A nanobody against a molybdate transport regulator

The starting design was a nanobody that sat mainly against helical parts of its target, a molybdate transport system regulatory protein from Kaistiaceae. All structures and binding effects described here are model predictions, not experimental findings.

Target sequence: MRSRRSPRATAKARRRDPGTMRFSNQTEGLRFRVVLKPGFALGPGKADLMAAVAQTGSLAAAGERLEMSAKRVWTLVREMNAAFREPLIETSKGGAGGGGTARLTPLGAEVLARYRTMERDAAAAIASGVADLRGFLAPD

Starting nanobody: QVQLVESGGGLVQAGGSLRLSCAASGFTGKIIYMAWYRQAPGKEREWVAAIMPDGGETKYADSVKGRFTISRDNAKNTVYLQMNSLKPEDTAVYYCYVLTLDDYWGQGTQVTVSA

Residues are numbered sequentially along each chain, not by an antibody scheme. In the binder's CDR1, Ile32 lay against target Ala54 and Ala109, while Tyr33 hydrogen-bonded to target Glu110. Met52 and Glu57 of CDR2 covered target Pro106. In CDR3, Tyr97 and Leu99 met target Ala113, Leu101 reached target Met21, Ala51 and Gln55, and Asp103 formed a salt bridge with target Arg120. Each mutation was made in the current lead, the best binder so far.

Leu99→Lys was predicted to render the binder far less potent than the starting design. The leucine had rested against target Leu112, Ala113 and Arg116, whereas the lysine design could not be placed reliably. Burying a charge in this largely nonpolar patch was probably costly.

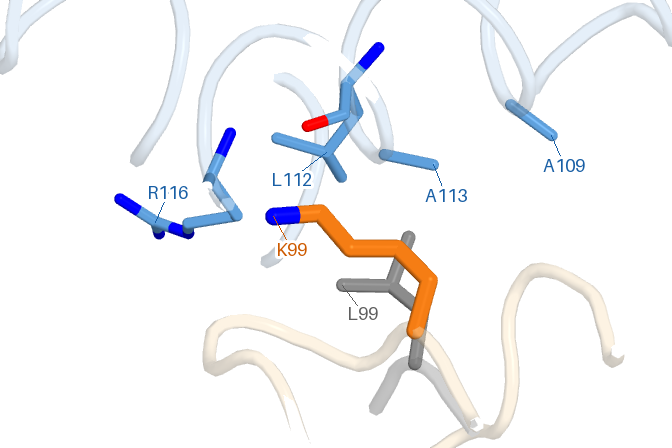
Leu99→Lys overlaid on the earlier pose, with the old side chain gray, the new one orange, and target Ala109, Leu112, Ala113 and Arg116 blue. Throughout, dashed lines are the polar contacts of just the one model drawn; the text follows the consensus of the predictions, so the two can differ.

Ile32→Tyr underperformed the current lead by a wide computed margin. No trustworthy pose emerged, so its contacts were unknown. Isoleucine had fitted against target Ala54 and Ala109, and close packing over such small residues may have left no room for an aromatic ring.

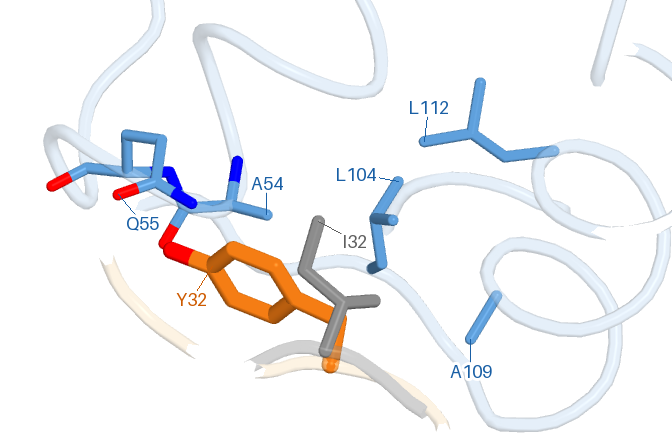
Ile32→Tyr overlaid on the earlier pose, with target Ala54, Ala109 and Leu112.

The expectation for Tyr33→Leu was roughly unchanged binding. Leucine kept the contact with target Ala109 but gave up Ala113 and Glu110, hydrogen bond included. A new salt bridge from binder Lys59 to target Glu110 may have compensated. The lead kept its tyrosine.

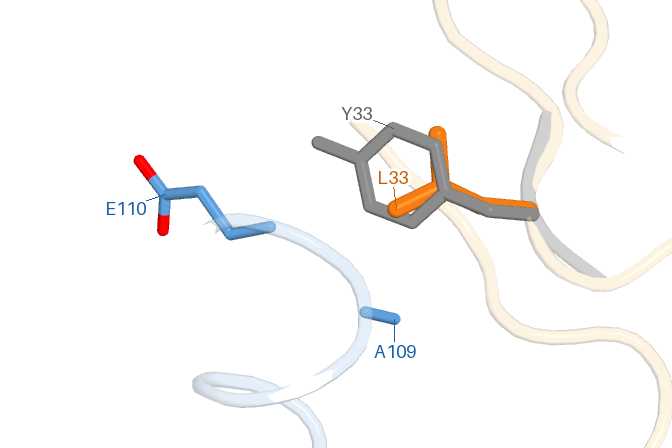
Tyr33→Leu, with the old binder overlaid on the new pose, beside target Ala109 and Glu110.

With Glu57→Leu, the binder's modelled hold tightened, and this design became the current lead. Both side chains lay against target Pro106. Leucine is a reasonable partner for a nonpolar proline ring, but no new contact explained the gain.

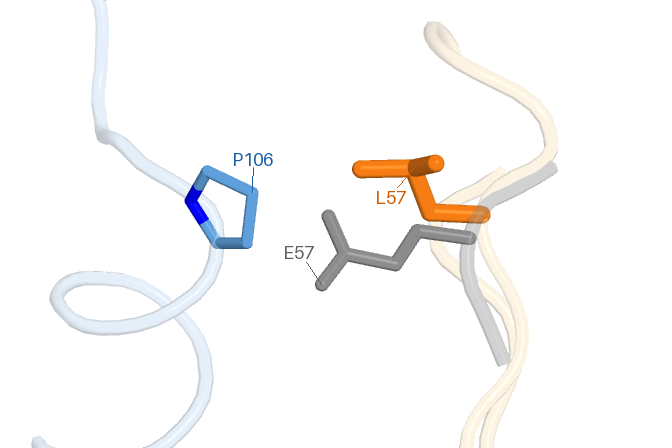
Glu57→Leu beside target Pro106.

Leu101→Ser was predicted to leave the binder about as potent as the current lead and was not kept. This CDR3 position lost its packing against target Gln55 but retained a backbone hydrogen bond to target Arg116, suggesting that the leucine side chain had contributed little.

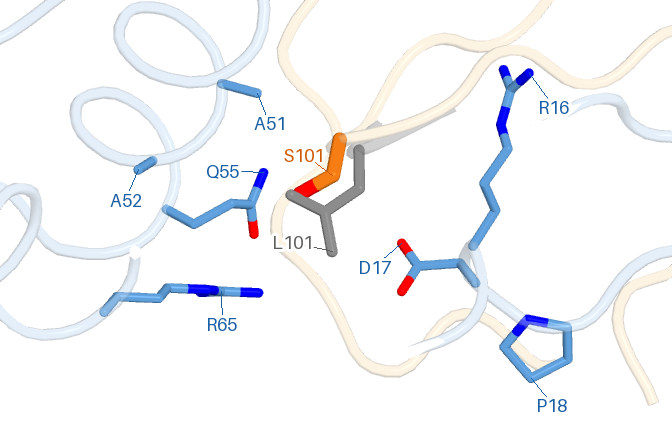
Leu101→Ser with target Ala51, Ala52, Gln55 and Arg65.

Met52→Ile outperformed the current lead in the predictions and was carried forward alongside Leu57. In that lead, methionine had touched only target Pro106, while isoleucine reached Ala109 as well. Its branched, less flexible shape may have suited this nonpolar surface better.

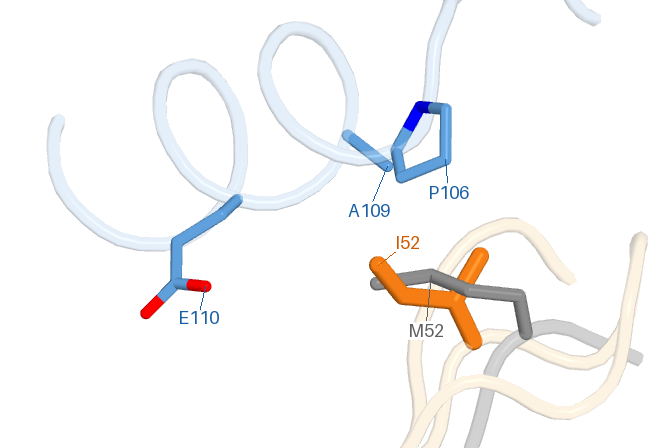
Met52→Ile with target Pro106, Ala109 and Glu110.

Asp103→Leu was expected to leave binding much as it was, and the lead stood. The salt bridge to target Arg120 and the contact with Arg116 disappeared, but leucine leaned on target Thr117 and Arg120 and preserved the backbone hydrogen bond to the latter. Packing apparently made up for the missing charge.

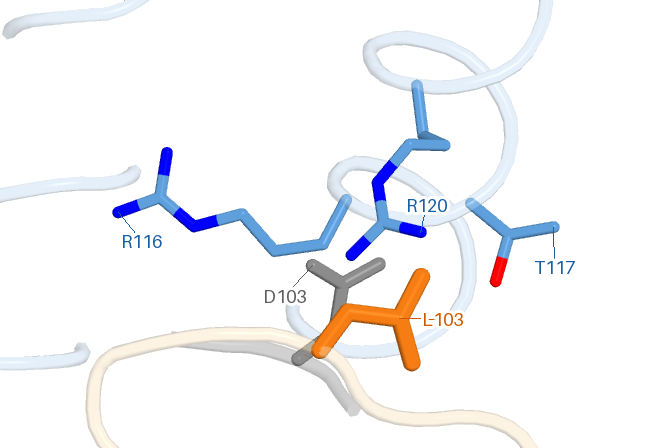
Asp103→Leu with target Arg116, Thr117 and Arg120.

With Tyr97→Arg, the predicted hold loosened greatly. Arginine kept the tyrosine's packing against target Ala113 and the hydrogen bond to its backbone, and even added one to target Thr117. However, binder Asp103 lost its contacts with target Arg116 and Arg120, and binder Arg45 ended up near the like charge of target Arg120. Extra positive charge beside this arginine-rich stretch probably disturbed the surrounding interface.

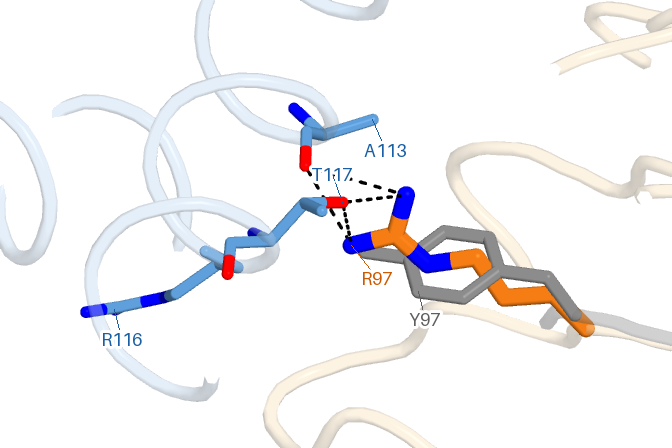
Tyr97→Arg with target Ala113, Arg116 and Thr117.

Leu57→Glu, a reversion, left the binder about equally potent in the model. Either residue touched target Pro106. The earlier advantage of leucine was thus not evident with Ile52 in the binder, and the contacts did not show why. Leu57 stayed in the lead.

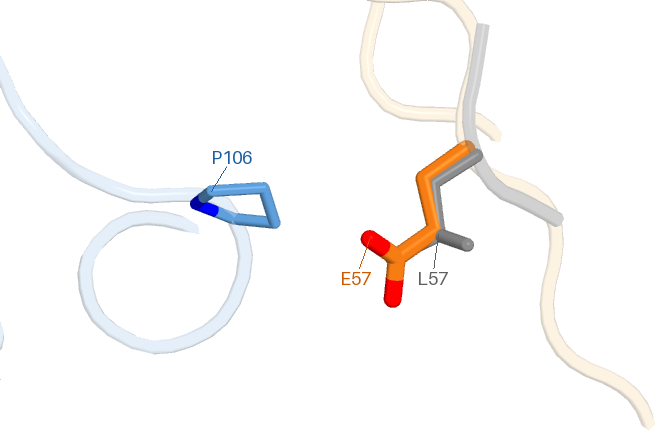
Leu57→Glu beside target Pro106.

Gly29→Asp roughly matched the current lead in computed binding and was not adopted. This CDR1 glycine had only grazed target Gln55, and aspartate merely brushed Gln55 and Arg65. It was probably too peripheral to form a useful charge pair.

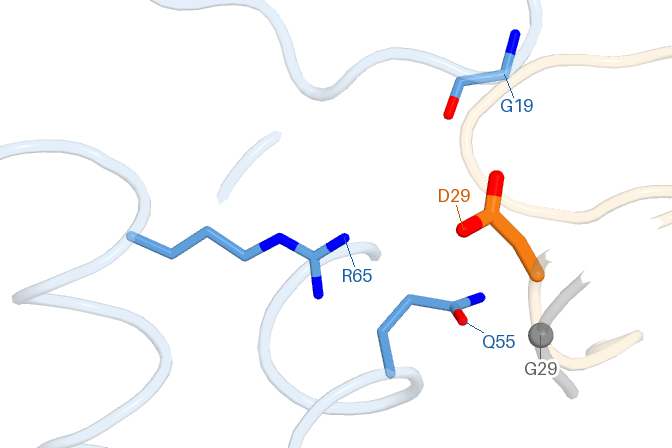
Gly29→Asp with target Gly19, Gln55 and Arg65.

The prediction for Asp103→Ser was weaker binding. Serine hardly reached target Arg116 and lost both the salt bridge and the backbone hydrogen bond to target Arg120. Unlike leucine, it seemed too small to offer packing in exchange.

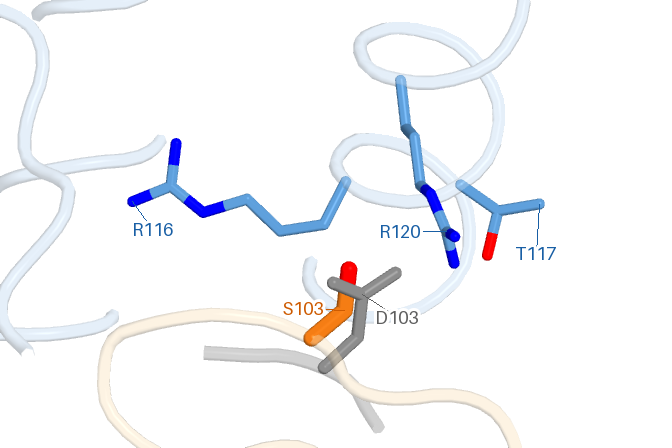
Asp103→Ser with target Arg116, Thr117 and Arg120.

With Asp103→Gln, the modelled hold was essentially unchanged, so aspartate remained. Glutamine gave up the salt bridge but lay against target Arg116 and Arg120 and hydrogen-bonded to the backbone of the former. Again, a neutral residue seemed adequate if it could reach this helix.

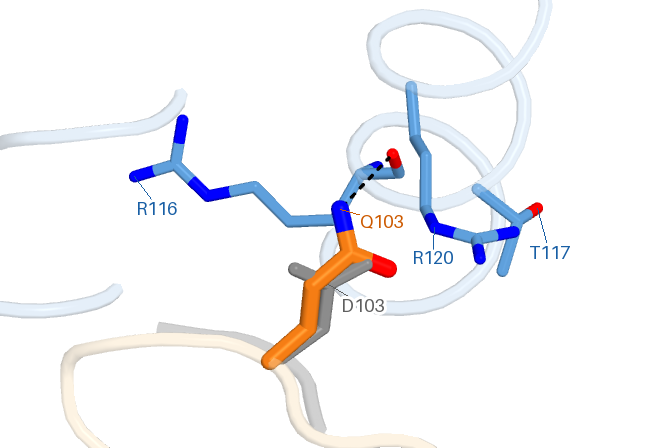
Asp103→Gln with target Arg116, Thr117 and Arg120.

Leu101→Asn was predicted to make the binder neither more nor less potent, and was set aside. It traded the leucine's contact with target Ala51 for a backbone hydrogen bond to target Arg116. As with serine here, a small polar residue appeared to cost little.

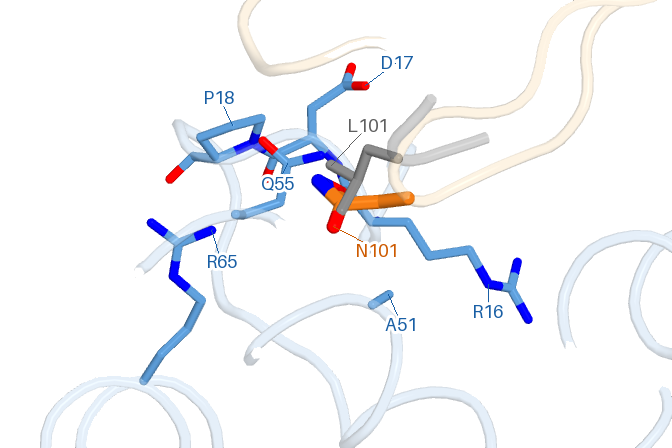
Leu101→Asn with target Ala51, Gln55 and Arg65.

Leu101→Phe surpassed the current lead in predicted binding and replaced it. Where leucine had touched only target Ala51, phenylalanine nestled among target Gly19, Arg22, Asp48, Ala51, Ala52, Gln55, Arg65 and Leu66, with a backbone hydrogen bond to Arg116. The broad ring probably filled a hollow that leucine, serine and asparagine had all left largely empty.

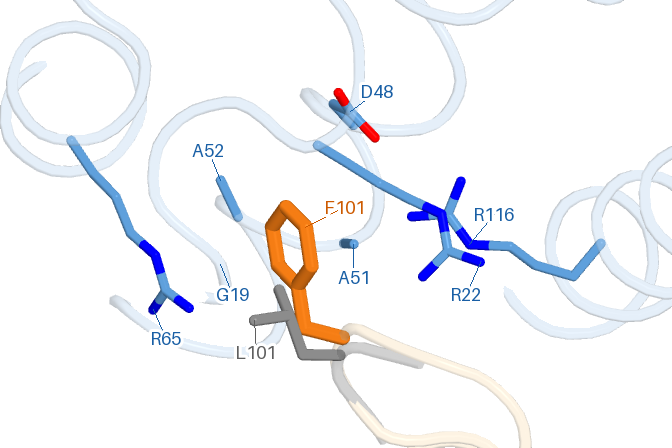
Leu101→Phe with target Gly19, Arg22, Asp48, Ala51, Ala52, Arg65 and Arg116.

Leu57→His was expected to make little difference to binding, and leucine was retained. Histidine rested on target Pro106 just as leucine and glutamate had, suggesting that this contact tolerated quite different chemistries.

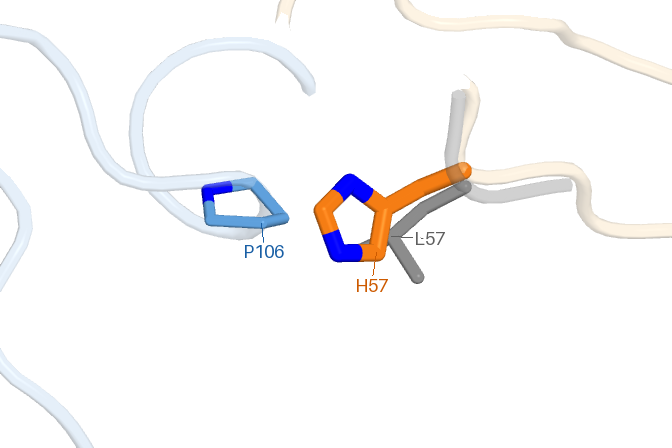
Leu57→His beside target Pro106.

With Asp54→Ser, the computed hold stayed about the same, and the lead was unchanged. This CDR2 position exchanged a salt bridge with target Arg103 for a hydrogen bond to the backbone of target Leu104. One polar contact may have replaced the other.

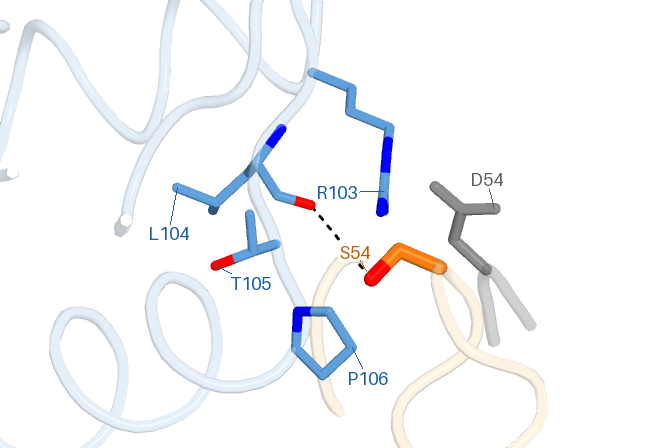
Asp54→Ser with target Arg103, Leu104, Thr105 and Pro106.

Lys30→Arg gave a binder of similar predicted potency and was not kept. Both versions of this CDR1 residue made a backbone hydrogen bond to target Gln55, which presumably depended little on the side chain.

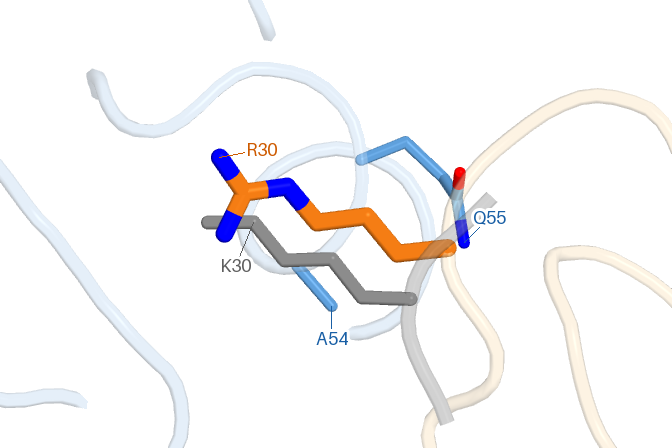
Lys30→Arg with target Ala54 and Gln55.

The best design overall carried Met52→Ile + Glu57→Leu + Leu101→Phe. It was predicted to bind far better than the starting design, and its interface was modelled with confidence.

Final nanobody: QVQLVESGGGLVQAGGSLRLSCAASGFTGKIIYMAWYRQAPGKEREWVAAIIPDGGLTKYADSVKGRFTISRDNAKNTVYLQMNSLKPEDTAVYYCYVLTFDDYWGQGTQVTVSA

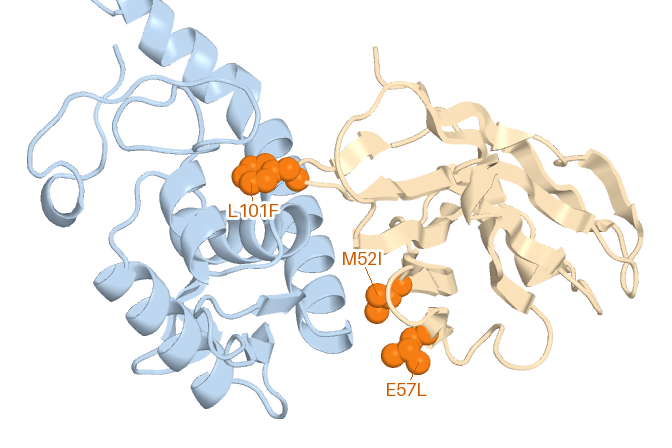
The whole final complex, with the target pale blue, the binder pale orange and the side chains that differ from the start as orange spheres.

For this target, the predictions favored compact nonpolar side chains over the surface formed by its Ala54, Pro106, Ala109, Leu112 and Ala113. Binder Ile32, Ile52 and Leu99 supplied them, with Tyr97 alongside. They also favored a large aromatic residue at binder position 101, facing target Ala51 and its neighbours. Binder position 103 needed to engage target Arg120, whether by charge or by packing. Leucine at binder position 57 helped in one background only, and positions 29, 30, 33 and 54 tolerated the mutations tried.

The predictions argued against positive charge at binder positions 97 and 99, near the target's arginines, against a bulky ring at 32, and against a side chain as small as serine at 103.